# Designing a nanobody against a FixG C-terminal domain

The target is a FixG C-terminal immunoglobulin-like domain-containing protein from unclassified Candidatus Micrarchaeota.

Target sequence: MKIKYSHFPLSLRAFTRSELELTIEVENDDGQAYWIEADITLQNGLSLVPDSSLQKGRTRLGIVKEGEIKSKKLKIFSKTDPGEYKITLAVYAFDRDAVIANRQDKEITLRSERL

Starting nanobody, numbered sequentially along the chain: EVQLQASGGGLVQAGGSLRLSCAASGRTDSTYLMAWFRQAPGKEREFVTAIWLDDGDASYTDSVKGRFTISRDNAKNTVYLEMNSLKPEDTAVYYCATQESDSFLALVQREEKIYWGQGTQVTVSS

Structure prediction before any mutation:
């Protein structure tokens, strides 16, 4: 299982409300189909909603067949001081018996900058 | 189409507790996620908490973590919101909500059609 991510813009704007779009891409390079989910945890200052603090969520990519690539886009909202802010992804692949066959953790560091 | 009925609101003193219920009826075979939103006077409706109906996992906004607990009874197609240590800031109309998709992010970022229950008023006096 190969996991890639990208985000736009490259950095957050400090001291004001800003947002960016995170794209998560999962390639199933294993010999069987998996049900793939990702748990998302945000550092304080980041949120999954624009007007409140929501730091935990889950996204489901669903069934990913052998050799298939699926992606998911989500928004990250912020109101931050300058600095670095972390997103943790825990990506789970479940087999046909709903047993975790694979798990990978990714840490994404976003920079908040004064413009 | 799915229909949601919220109940259990009322008047309570600060520090008190309430239990809200949301019963789903109609087409429930495509509901994978149930949520509570709330709307205070003069404010936009905001996300509070959600539960995945298949495994019971839940997500909460920081303002309610540790005080509110969402739970489910799939046999009754009902979710509950146990609200403890209530504060005047919790005063709002509470709405249950669902979507046909299992996309938590589409629900909380309001990127797809949301099916709303009628609200139930919660008033927390000081």

All structures and outcomes here are a model's predictions, and none has been checked by experiment.

## CDR3 near the target's L48

The first mutant carried Q109W in the nanobody's CDR3, and its predicted affinity was compromised. Q109 had hydrogen-bonded to the backbone of the target's L48 and K75 while resting against K75. With tryptophan, the model could not place the binder reliably. The rigid ring probably could not reproduce the bonds of a slim, flexible amide.

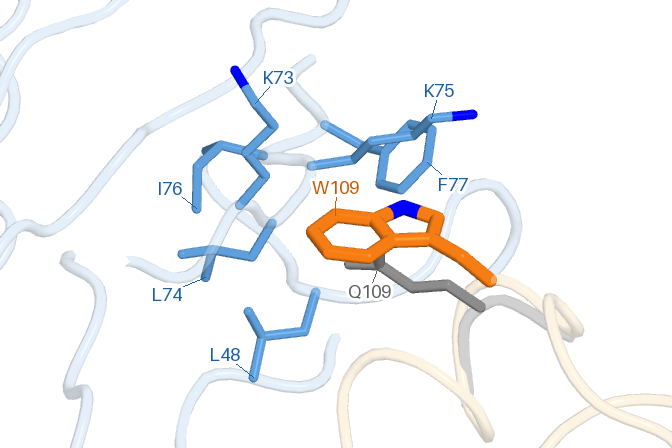
Q109W laid onto the earlier design's pose near the target's L48 and K75, with the old side chain in gray, the new one in orange and target residues in blue. Dashes in these pictures mark polar contacts in a single prediction; the text counts only contacts that most of the models share.

For V108I, modelled affinity was lower than for the starting design. Valine had nestled against the target's hydrophobic V49 and L54, and isoleucine gave no dependable pose. The two differ by a single methylene group, which suggests little spare room here.

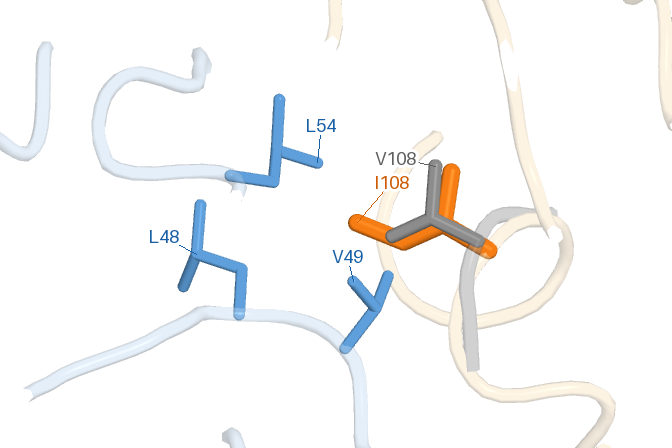
V108I beside the target's L48, V49 and L54.

## CDR2 and the target's R58

Introducing D57N gave looser predicted binding. The binder's D57 had lain against the target's R58 and formed a salt bridge with it. Asparagine has nearly the same shape without the charge, but it yielded no trustworthy complex, leaving the cause uncertain.

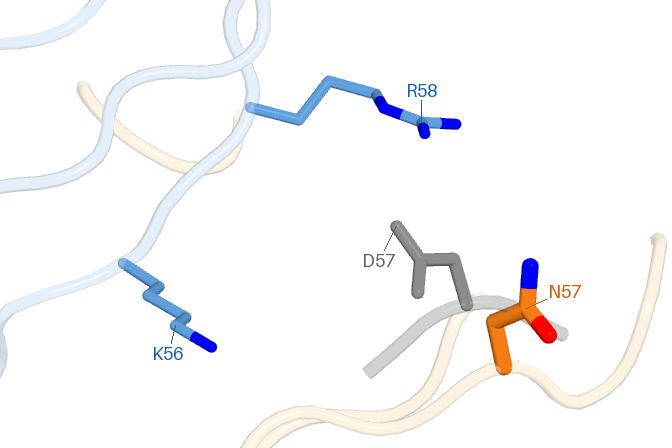
D57N with the target's K56 and R58.

Predicted affinity improved with D57Y, which became the best design so far. Tyrosine gave up the salt bridge but still lay against the target's R58, so a charge at this position was not essential. An aromatic face can suit arginine's flat guanidinium group, perhaps offering something asparagine could not. Nearby, the binder's D55 gained a salt bridge with the target's R60, though it also approached the like-charged E37.

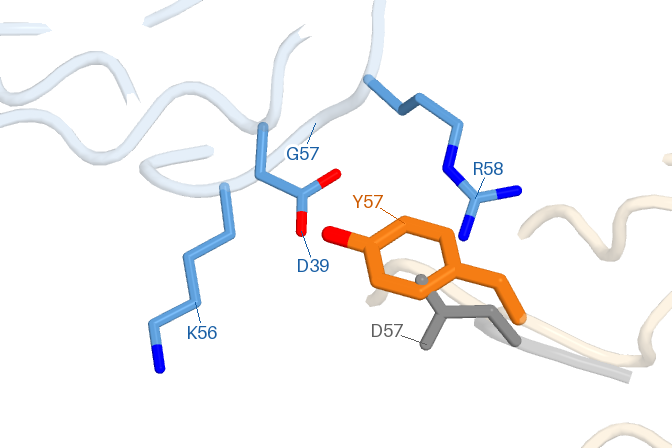
D57Y among the target's D39, K56, G57 and R58.

## The hydrophobic side chains of CDR3

The L105I mutant had higher computed affinity than the best design so far and was carried forward. Isoleucine touched the target's L48 and L74 just as leucine had, while the binder's E111 lost a salt bridge with the target's K75. These contacts do not explain the gain.

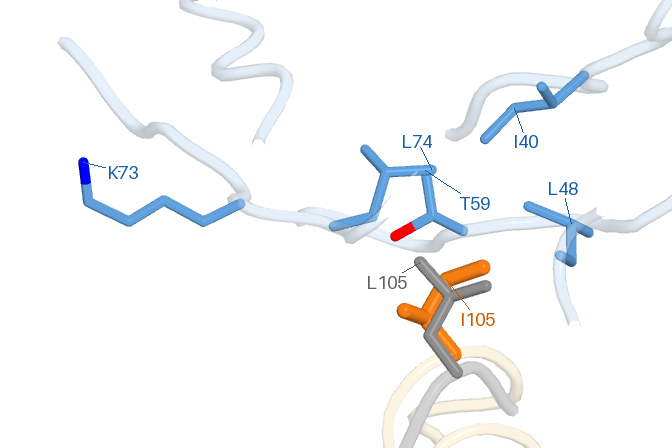
L105I near the target's I40, L48 and L74.

When D54Y, D102A, I105V and V108I were introduced together, predicted binding became far looser. The binder's D54 had formed a salt bridge with the target's R60, and D102 had only grazed W35 and R60. I105 and V108 had covered the target's L48, L74, V49 and L54. No credible pose remained. V108I had already fared poorly alone, but the blame cannot be divided among these changes.

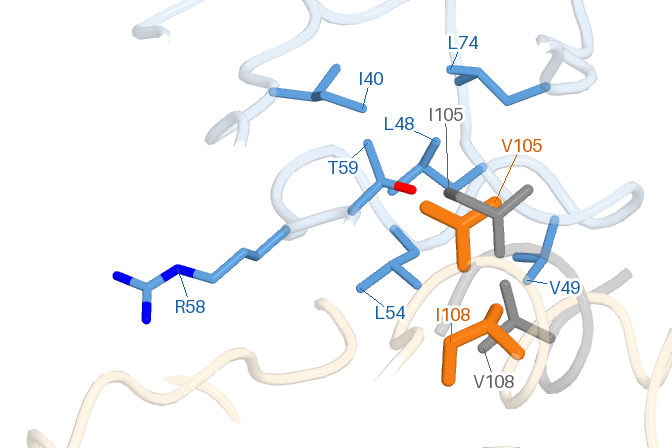
I105V and V108I with the target's L48, V49, L54 and L74.

Predicted affinity was severely compromised by V108S. A small polar side chain replaced the valine facing the target's V49 and L54, and the model found no convincing arrangement. Serine presumably offered too little hydrophobic surface for these neighbors.

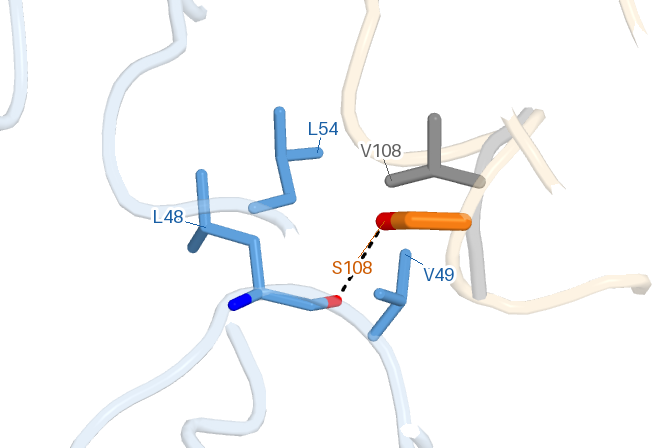
V108S next to the target's L48, V49 and L54.

The V108P mutant's modelled affinity was far lower than that of the best design so far, again without a reliable pose. Proline is nonpolar, but it restricts the backbone and removes its amide hydrogen. Alongside the isoleucine and serine results, this suggests that the site by the target's V49 needed both valine's shape and its chemistry.

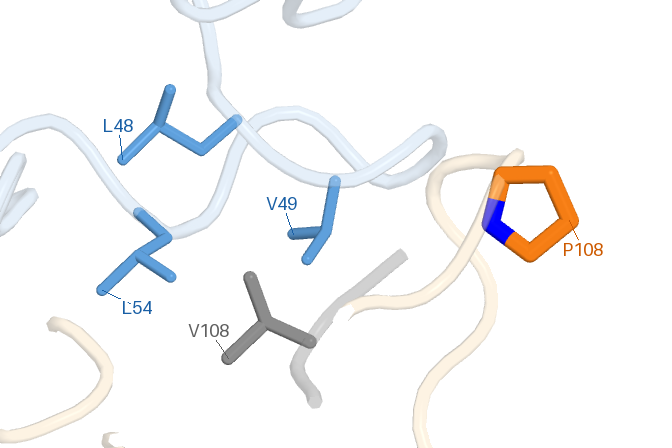
V108P laid onto the earlier design's pose, by the target's L48, V49 and L54.

## The polar side chains of CDR3

With S103D, predicted binding became far tighter, making this the best design so far. Serine had made no lasting contact with the target, whereas aspartate formed a salt bridge with its K72. The binder's D102 also gained a salt bridge with the target's R60, and I105 came to rest against K72. An added acid plausibly suited this basic surface and helped settle the loop.

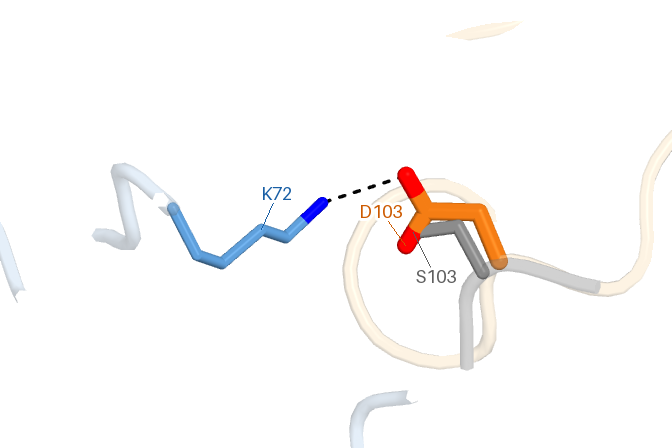
S103D and the target's K72.

Computed affinity was badly compromised by E112V. Neither glutamate nor valine kept in steady touch with the target, so the contacts offer no explanation. An indirect effect on CDR3's shape or the binder's overall charge is possible.

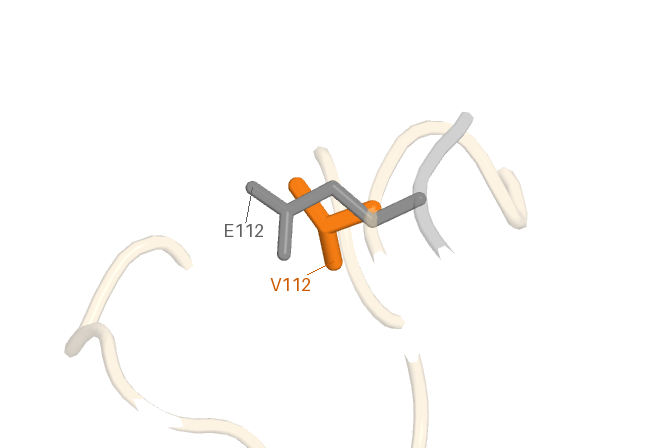
E112V, with no target residue close enough to be drawn.

## CDR2 and CDR3 along the target's K56 to R60 strand

The next mutant combined Y57D, S59T, I105F and E111N. Its predicted affinity was higher, and it became the best design so far.

In CDR2, the restored D57 formed salt bridges with the target's K56 and R58, despite sitting near the like-charged D39. Where serine had only brushed the target's L54 and K56, threonine pressed against both and hydrogen-bonded to the K56 backbone. The binder's neighboring A58 gained a backbone hydrogen bond to K56 too, although its W52 and D55 lost their contacts with the target's R60.

In CDR3, phenylalanine kept isoleucine's contacts with the target's L48 and L74, left K72, and reached the target's I40 and T59. N111 lost glutamate's faint touch on K75. Broader hydrophobic coverage and a closer fit along the strand are both plausible benefits, but no single change can take the credit.

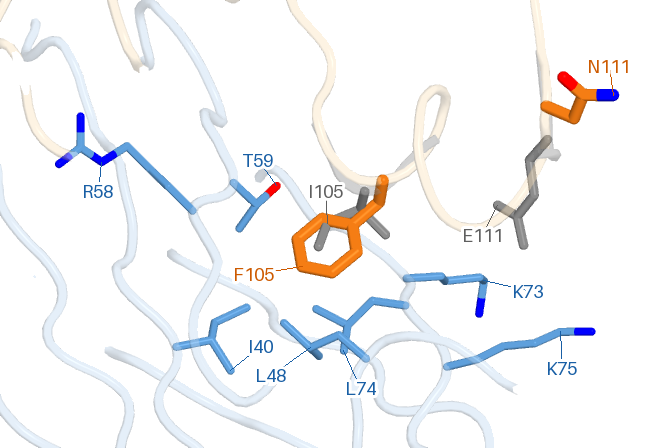
I105F and E111N with the target's I40, L48, T59, L74 and K75.

Introducing T59I into the binder loosened predicted binding. Isoleucine touched the target's K56 and G57, but lost threonine's contact with L54 and its hydrogen bond to the K56 backbone. The binder's D57 and A58 also lost their bonds to K56, and contacts gained with the target's R60 and K72 did not compensate. The hydroxyl, shared by serine and threonine, probably helped hold CDR2 against the strand.

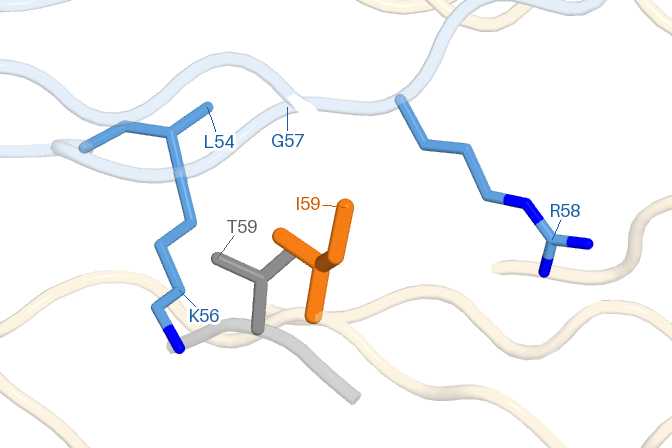
T59I beside the target's L54, K56, G57 and R58.

Predicted affinity was heavily compromised by F104W. Phenylalanine had sat on the target's L54 and G57, and tryptophan kept those contacts while adding L48 and R58. Nothing in that wider reach explains the drop, though the larger ring may have been crowded. Touching more of the target did not make a better design.

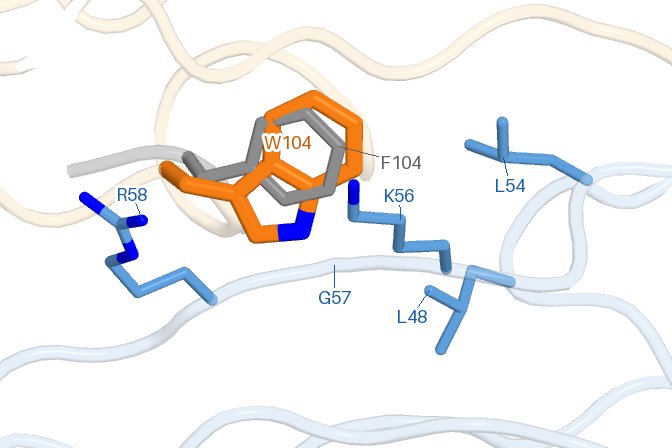
F104W among the target's L48, L54, G57 and R58.

V108P, tried on this newer background, gave far lower modelled affinity than the best design so far. By now valine leaned only on the target's V49, yet proline again left no dependable pose. The position seemed just as sensitive after its surroundings had changed.

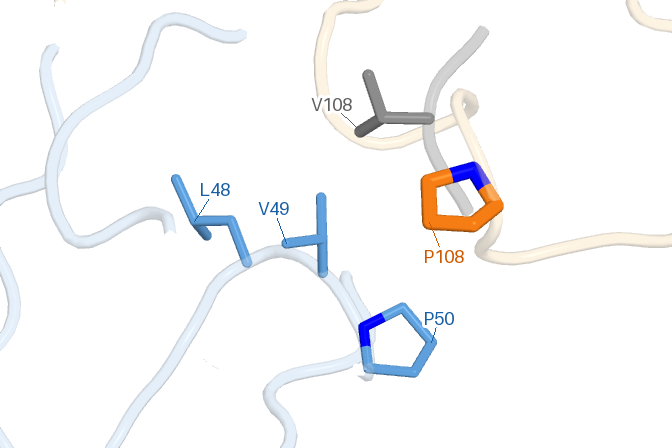
V108P near the target's L48, V49 and P50.

## The CDR2 loop

With D55Q, predicted binding held about steady, and the change was not kept. Aspartate's salt bridge with the target's R58 gave way to a hydrogen bond from glutamine to the target's E37. The binder's D57 and A58 also lost their bonds to K56. The new polar contact may have offset these losses, as this position could reach both basic and acidic partners.

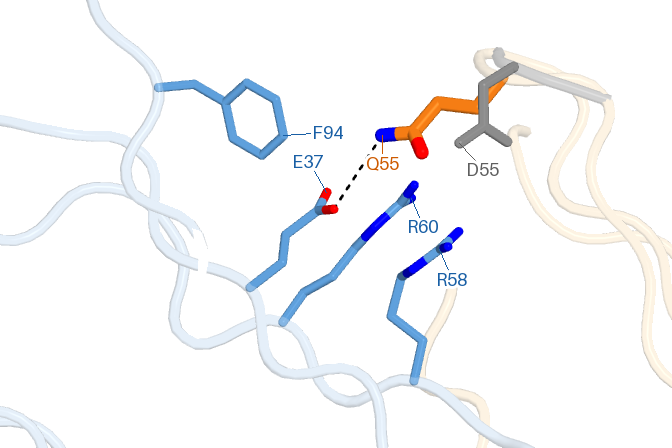
D55Q with the target's E37, R58 and R60.

Computed affinity was essentially unaltered by A58E, so alanine stayed. Both residues hydrogen-bonded to the target's K56 through their backbone, and the only addition was the binder's D57 settling against the target's R58. A bond made by the main chain probably depended little on the side chain attached.

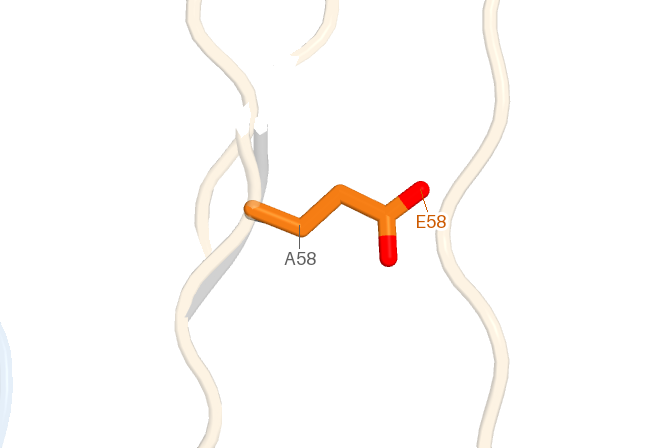
A58E, with no target residue near enough to be drawn.

The W52M mutant had far lower predicted affinity than the best design so far. Tryptophan had covered the target's G57 and R58, whereas methionine touched R60 instead. The binder's D57, A58 and T59 all lost contacts with the target's K56, and gains elsewhere did not make up for it. The broad, rigid ring likely braced CDR2 in a way that a flexible chain could not.

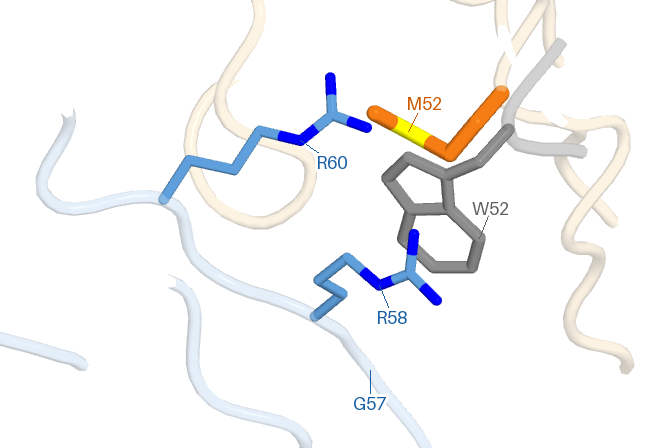
W52M beside the target's G57, R58 and R60.

## The complete interface

The best design overall came from the mutant combining Y57D, S59T, I105F and E111N. It differed from the start by S59T, S103D, L105F and E111N, with position 57 back at aspartate. Its predicted binding was far stronger than the starting nanobody's, and its interface was modelled with confidence.

Final sequence: EVQLQASGGGLVQAGGSLRLSCAASGRTDSTYLMAWFRQAPGKEREFVTAIWLDDGDATYTDSVKGRFTISRDNAKNTVYLEMNSLKPEDTAVYYCATQESDDFFALVQRNEKIYWGQGTQVTVSS

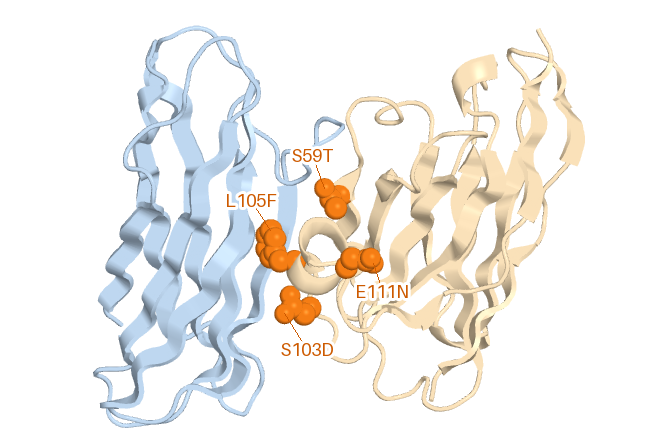
The final complex, with the target in pale blue, the binder in pale orange and the side chains that differ from the start as orange spheres.

## What this target wants

The predictions favor closely fitted hydrophobic side chains in CDR3: F104 on the target's L54 and G57, V108 on its V49, and F105 across its I40, L48, T59 and L74. Position 105 also accepted leucine and isoleucine. Beside these, the binder's Q109 supplies an amide for the target's backbone at L48 and K75.

In CDR2, they favor tryptophan at 52 over the target's G57 and R58, and a small hydroxyl-bearing residue at 59 for the K56 backbone. The binder's D54, D55 and D57 pair with the target's basic K56, R58 and R60, although glutamine at 55 and tyrosine at 57 were also accommodated. Aspartate is favored at 103, even though its salt bridge with the target's K72 was absent from the final model. The framework's F47, T61 and D62 meet the target's S53 and L54, but were never varied.

The predictions argue against replacing V108, putting tryptophan at 104 or 109, removing the ring at 52 or the hydroxyl at 59, and using asparagine at 57. They also favor keeping E112, although it made no steady contact with the target.